A leucine stands out on one helix of the target, a DUF3990 domain-containing protein from Lachnospiraceae: it is an oily side chain just one turn from a pair of charged aspartates. A helical minibinder of 68 residues is modelled against this surface. All structures and binding effects described here are computed, not measured.

Target sequence: MSKFKIKNTIYHGTIADIDNIDLTAGRGYKDFGKGFYLAYDKAQSIGIINKNYKIALKRKYSNITKNLYAFDTSQNELEKCKVKVFNSADIEWLDFILMCRKSSDTPHDFDVVIGPTADDDTSLCLNMYSEGVYGSVGSEEAKQTLLRNLEVENLGTQVFIGTKKGLSILCNKRRVDI

Starting binder: MSREQLKKIVLEFYRDKAPELFDLSEEEQEELYERIQNMDIKEIFEVFAELGVDPDDVVEYYREKRAQ

Backbone model:
């Protein structure tokens, strides 16, 4: 923990307009739990916006806009939080995201989780694993087979915030150009 | 299951579901099929997003096919 340095500015892309962050508004069954997600890479956030916007238009949802927010981070406030950091997409990371993806809520008590998150390719593999295509669900052999079949080198780093205490790491919210 | 086998499932989903899910002519469907055969899975899902499709749709298709 004492050696970890969070990126100074991180991004949240959404097709909604956000006045206040509501941790209960997030969806469950996500990589790190139900909460607020930010990306290290601005381009990753823009990609998420554009993809979600296209899907929402095709599904005829209303009241959608493209919004990109930047937040500065506080290392001091992060050091007060219970934080989990995944430096790589290894077996420990895989166990964690599989646990979270099965839950409608957050099955852990970390304030902040930082690490790689699944893209569509990885999400397909993870969901197929749950269908038993790599062997018996839960076995080490099936998980190792799944992990060998993931292309994780290009996964972006995201910051998950699951608690009000964790939200204290964010400051200087601003809308930025897409 | 290899990534090549997984891509075959994604392509099979497209062939079976394109007439039902996509607002494309038969000619447009064939042209898109030829394009996506040369793509990796990530690229295919970038195209599928324009059609309102995400990975969960493919998983549901797989479940339905396996149940038969």
């Amino acid at each position: 923990m004492s050696k970890f340095k969070i990126k100074n500015t991180i991004y949240h892309g959404t097709i909604a307009d956000i006045d206040n962050i509501d941790l209960t508004a997030g969806r469950g069954y996500k990589d790190f739990g139900k909460g607020f997600y930010l990306a290290y890479d601005k381009a990753q956030s823009i990609g998420i916006i554009n993809k979600n916007y296209k899907i929402a238009l095709k599904r005829k949802y209303s009241n959608i806009t493209k919004n990109l927010y930047a937040f500065d981070t506080s290392q001091n406030e992060l050091e007060k939080c219970k934080v989990k950091v995944f430096n790589s997409a290894d077996i420990e990371w895989l166990d964690f995201i599989l646990m979270c993806r099965k839950s409608s809520d957050t099955p852990h008590d970390f304030d902040v989780v930082i690490g790689p998150t699944a893209d569509d390719d990885t999400s397909l593999c993870l969901n197929m694993y749950s269908e038993g295509v790599y062997g018996s669900v839960g076995s080490e052999e099936a998980k190792q087979t799944l992990l060998r079949n993931l292309e994780v080198e290009n996964l972006g780093t995201q910051v998950f915030i699951g608690t009000k205490k964790g939200l204290s790491i964010l400051c200087n919210k601003r809308r930025v150009d897409i | 299951m290899s990534r090549e086998q997984l891509k075959k499932i994604v392509l099979e989903f497209y062939r079976d579901k394109a007439p039902e899910l996509f607002d494309l002519s038969e000619e447009e469907q064939e042209e898109l099929y030829e394009r996506i055969q040369n793509m990796d899975i990530k690229e295919i899902f970038e195209v599928f997003a324009e059609l309102g499709v995400d990975p969960d749709d493919v998983v549901e298709y797989y479940r339905e096919k396996r149940a038969q």

That leucine is the target's L124, and the aspartates are D120 and D121. Each candidate makes one mutation in the parent sequence, meaning the best binder so far.

## Candidate 1: D54T

The binder's D54, in a loop, forms a salt bridge with target R59. What happens when a neutral threonine takes its place?

Prediction: D54T is predicted to boost binding, and it enters the parent sequence. T54 gives up the salt bridge and only grazes target I55 and R59, so the contacts do not explain the gain.

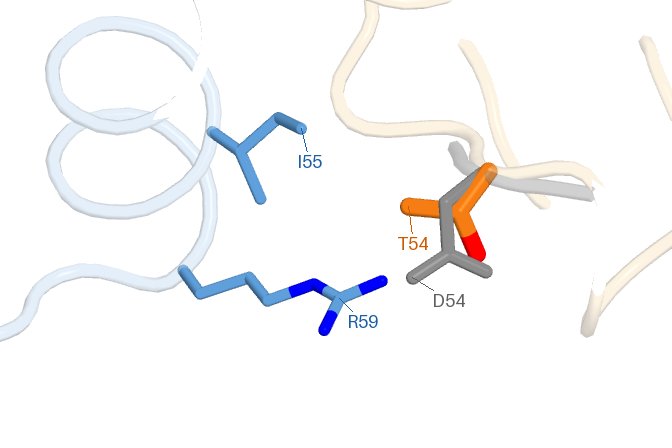
D54T beside target I55 and R59, with the old side chain gray, the new one orange and target residues blue. Each close-up shows one of several predicted models, with close polar atoms joined by dashes; a bond that most other predictions lack is treated as absent in the text.

## Candidate 2: A49I

On binder helix 3, A49 rests against target K51. Does a larger, branched isoleucine do more there?

Prediction: Computed binding is about the same, and the parent keeps alanine. I49 still meets K51. Binder P55 gains contact with target S123 while binder G52 and D57 lose their links to target R59, changes that may offset each other.

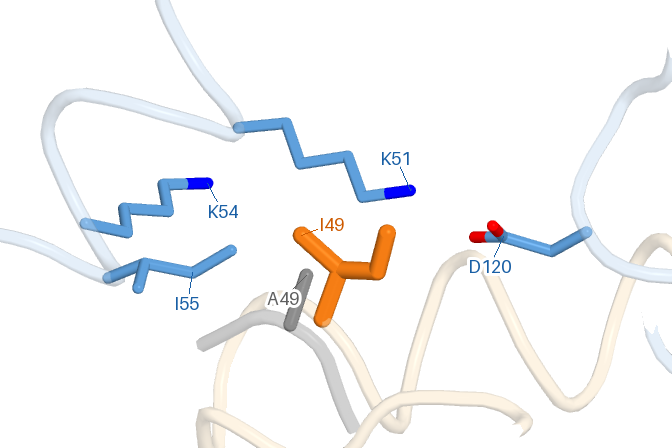
A49I among target K51, K54, I55 and D120.

## Candidate 3: A49W

What if the same alanine, lying against target K51, becomes tryptophan?

Prediction: This mutation is predicted to diminish binding sharply. W49 spreads over target N50, K51 and K54, and the same links to R59 disappear. Since isoleucine is tolerated, the much bulkier ring may be more than this spot can accommodate.

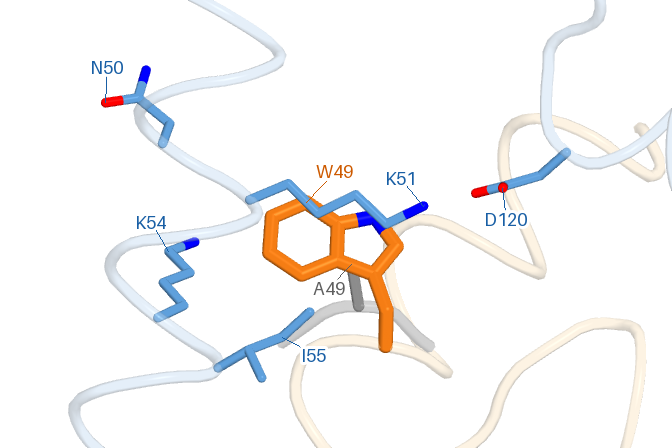
A49W among target N50, K51, K54, I55 and D120.

## Candidate 4: L51H

The binder's L51, on helix 3, only brushes target K58. How does a polar histidine fare?

Prediction: A boost in binding is expected, and L51H is carried forward. The H51 backbone hydrogen-bonds to K58, although binder D57 loses its salt bridge with target R59. Because the new bond uses the backbone, histidine may help indirectly, by shifting how this segment sits.

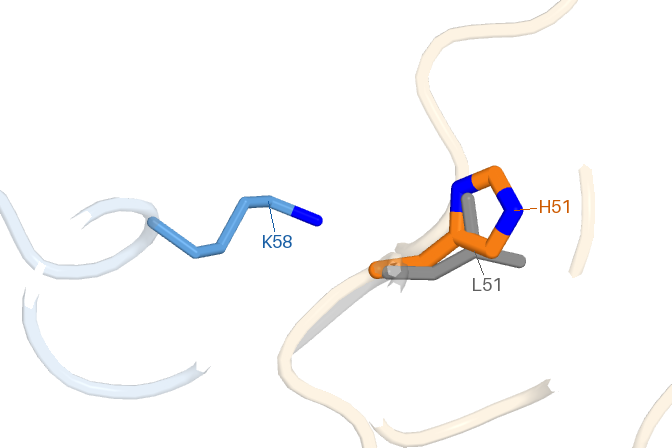
L51H next to target K58.

## Candidate 5: R3Q

On binder helix 1, R3 forms salt bridges with target D121 and E151 and a hydrogen bond to the backbone of target N149. Can glutamine stand in?

Prediction: R3Q is predicted to diminish binding greatly. The binder docks differently, with Q3 hydrogen-bonding to target E131. Arginine's charge and reach probably anchor helix 1 to the acidic pair.

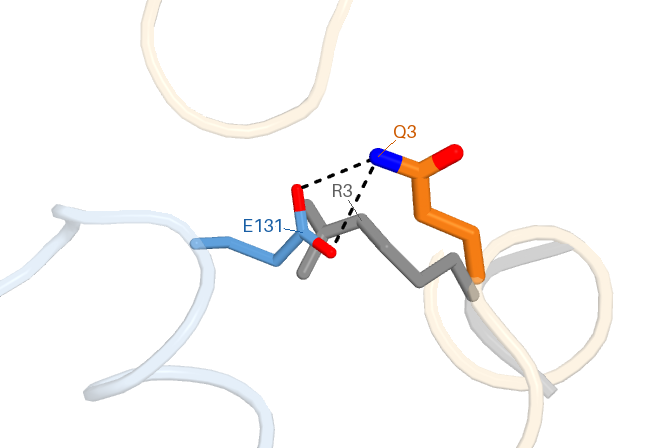
R3Q near target E131, with the old binder laid onto the new pose.

## Candidate 6: I9V

The binder's I9, also on helix 1, makes glancing contact with target M128. What does trimming it to valine do?

Prediction: Modelled binding holds about level, and the parent is unchanged. V9 has no lasting target contact; binder M1 now meets M128, and binder K42 loses its salt bridge with target D119. The missing methyl group seems to matter little.

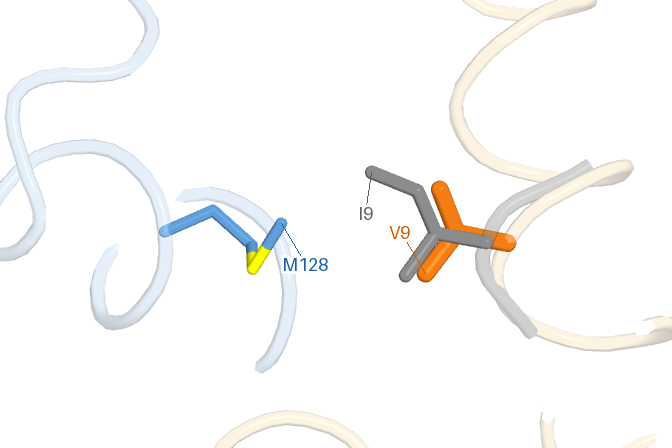
I9V with target M128.

## Candidate 7: E50K

E50, on binder helix 3, lies against target K54 and forms a salt bridge with it. What follows when lysine reverses the charge?

Prediction: Expected binding is severely diminished. K50 finds no stable partner, and the binder settles in another pose. Repulsion between the two lysines is a likely cause.

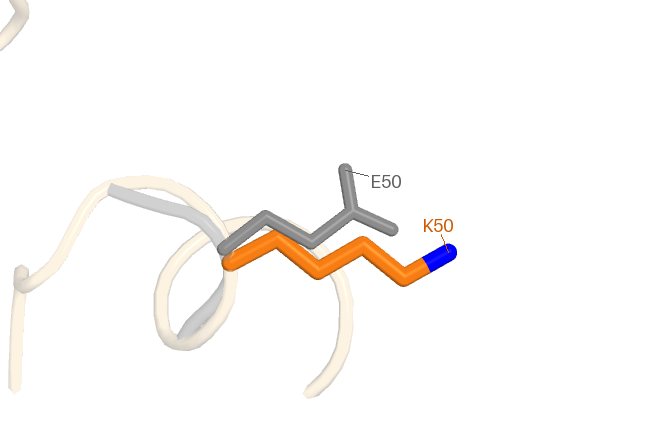
E50K with the old binder laid onto the new pose and no target residue near enough to draw.

## Candidate 8: L6I

From helix 1, binder L6 nestles against target L124 and M128. Is its isomer, isoleucine, interchangeable with it?

Prediction: The swap is predicted to diminish binding markedly. I6 touches target L124 and C125 but leaves M128. The binder's M1 backbone gains a hydrogen bond to target Y134, while its D56 loses one to target N127. Branching nearer the backbone probably fits this hydrophobic patch poorly.

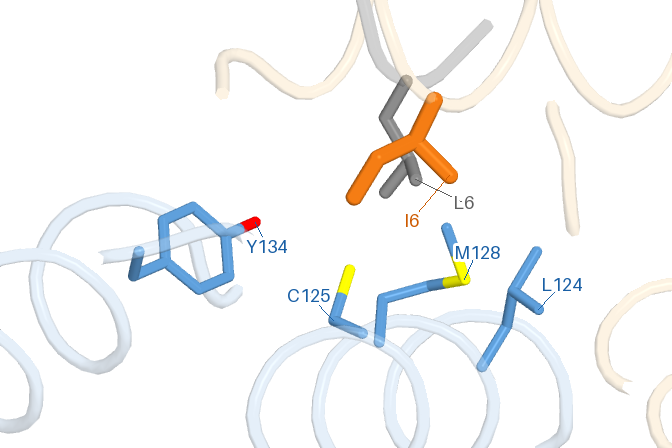
L6I among target L124, C125, M128 and Y134.

## Candidate 9: I41V

The binder's I41, on helix 3, presses against target D121. How does valine, one carbon smaller, compare?

Prediction: I41V strongly diminishes computed binding. V41 still touches D121, and binder D57 regains its salt bridge with target R59, but binder D56 loses its bond to target N127. A shorter side chain may shift the binder, though the contacts hardly explain so large a drop.

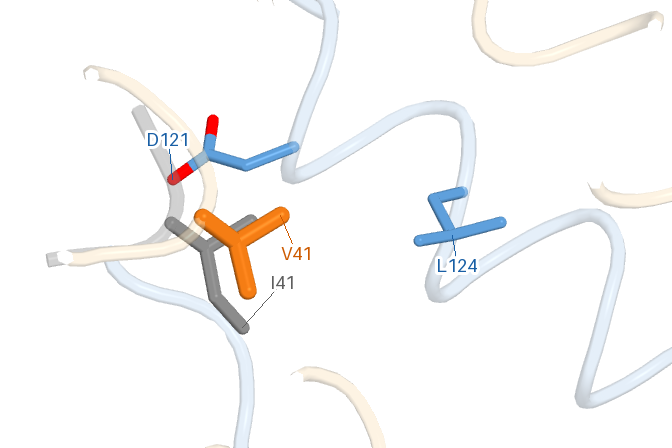
I41V beside target D121 and L124.

## Candidate 10: I9E

Binder I9 only skims target M128. What if it becomes a charged glutamate?

Prediction: Glutamate is predicted to diminish binding. Like the tolerated valine, E9 makes no persistent target contact, so that loss alone is no explanation. A charge may be costly where a nonpolar side chain once sat.

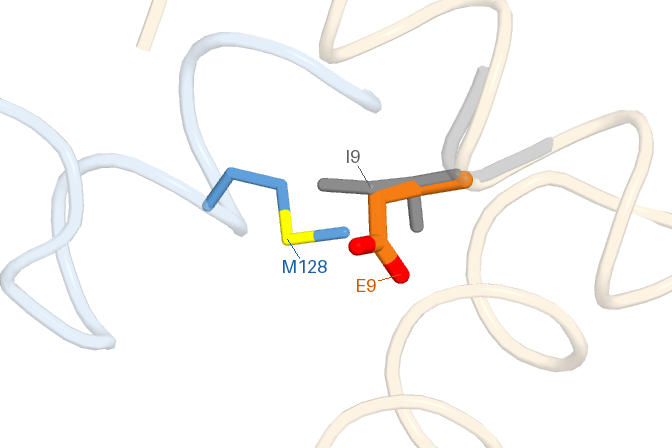
I9E with target M128.

## Candidate 11: E50D

Binder E50 both leans on target K54 and pairs with its charge. Does shortening it to aspartate matter?

Prediction: Little change in binding is expected, and glutamate stays. D50 keeps the salt bridge without the packing, while binder K42 loses its bridge to target D119. Taken with E50K, this suggests that charge counts for more than length here.

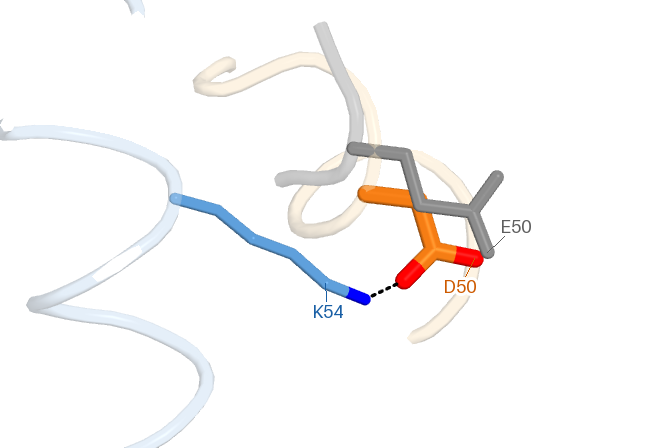
E50D next to target K54.

## Candidate 12: I41A

What happens if binder I41, which sits against target D121, is cut back to alanine?

Prediction: Modelled binding is again heavily diminished. A41 scarcely reaches D121, and binder K42, P55 and D56 lose their respective contacts with target D119, L124 and N127. Both smaller residues point to isoleucine's bulk as a support for the surrounding interface.

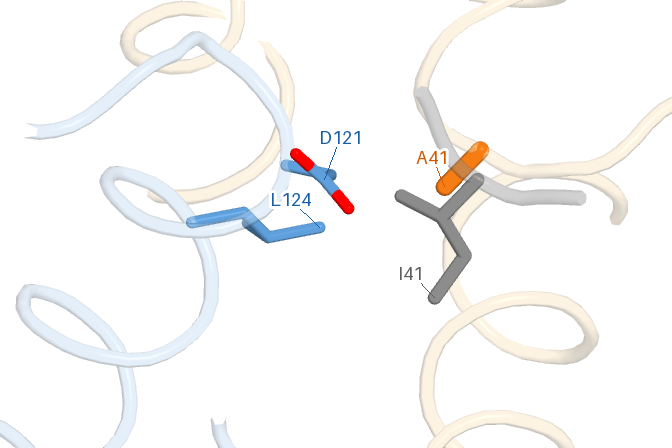
I41A beside target D121 and L124.

## Candidate 13: F45M

The ring of binder F45, on helix 3, lies across target D120 and L124. How does a flexible methionine do instead?

Prediction: F45M is predicted to boost binding and joins the parent sequence. M45 keeps only the D120 contact, but binder M1 now reaches target M128, and binder K42 adds packing and a salt bridge with target D121. A slimmer side chain may let the binder settle closer.

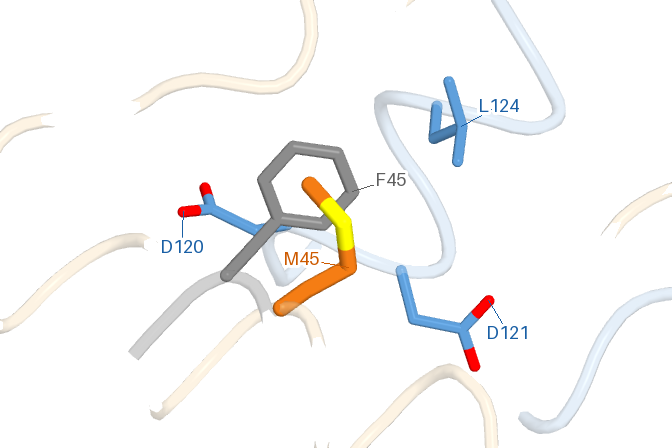
F45M among target D120, D121 and L124.

## Candidate 14: L6Y

Binder L6 sits on target L124 and M128. What does an aromatic tyrosine bring to that patch?

Prediction: Tyrosine is expected to diminish binding drastically. The binder can no longer be placed reliably, so there are no new contacts to interpret. Together with L6I, this suggests a site closely matched to leucine's shape.

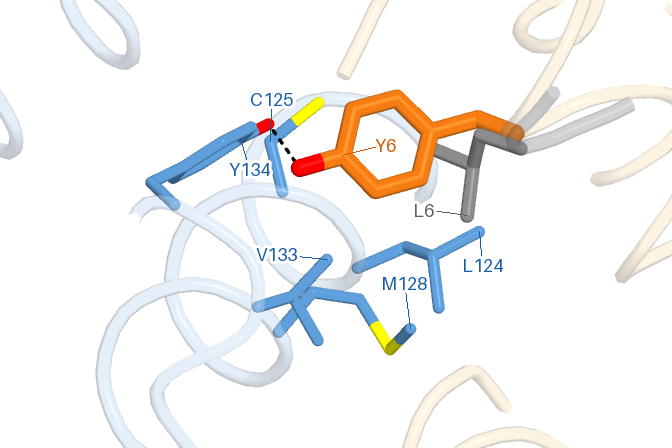
L6Y among target L124, C125, M128, V133 and Y134.

## Candidate 15: M45Y

The binder's M45 rests on target D120. What if tyrosine puts a ring back, this time with a hydroxyl?

Prediction: M45Y is predicted to diminish binding steeply, and methionine stays. No trustworthy pose emerges. Since methionine also outperforms phenylalanine, a large, rigid ring may crowd the target's aspartates.

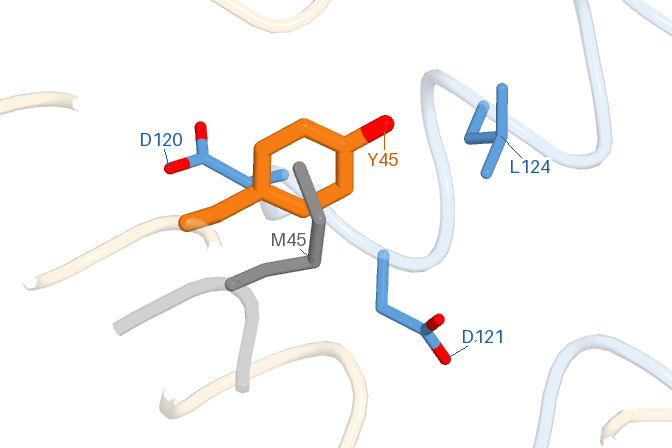
M45Y among target D120, D121 and L124.

## What this target wants

The best design combines D54T, L51H and F45M. Its interface is modelled with confidence, and it is predicted to bind far better than the starting binder.

Final binder: MSREQLKKIVLEFYRDKAPELFDLSEEEQEELYERIQNMDIKEIMEVFAEHGVTPDDVVEYYREKRAQ

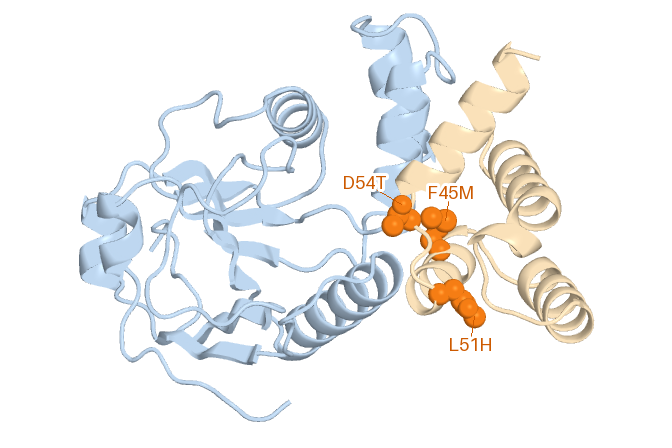
The final complex, with the target pale blue, the binder pale orange and the side chains changed by D54T, L51H and F45M as orange spheres.

The predictions favor a close nonpolar fit flanked by complementary charges. On the binder, that means leucine at 6 against target L124 and M128, isoleucine at 41 against target D121, and flexible methionine at 45 against target D120. Arginine at 3 suits target D121 and E151, while either acid serves at 50, near target K54. Histidine at 51 and threonine at 54 are also favored, for less certain reasons.

Binder helix 4 supplies further contacts that these candidates leave untested: its P55, V58, V59 and Y62 cover the target's L124 and M128 patch, its D56 bonds to target N127, and its R63 and R66 pair with target E131.

On the binder, the predictions argue against bulky rings at 6, 45 and 49, isoleucine at 6, smaller residues at 41, loss of the charge at 3, an acid at 9 and a positive charge at 50.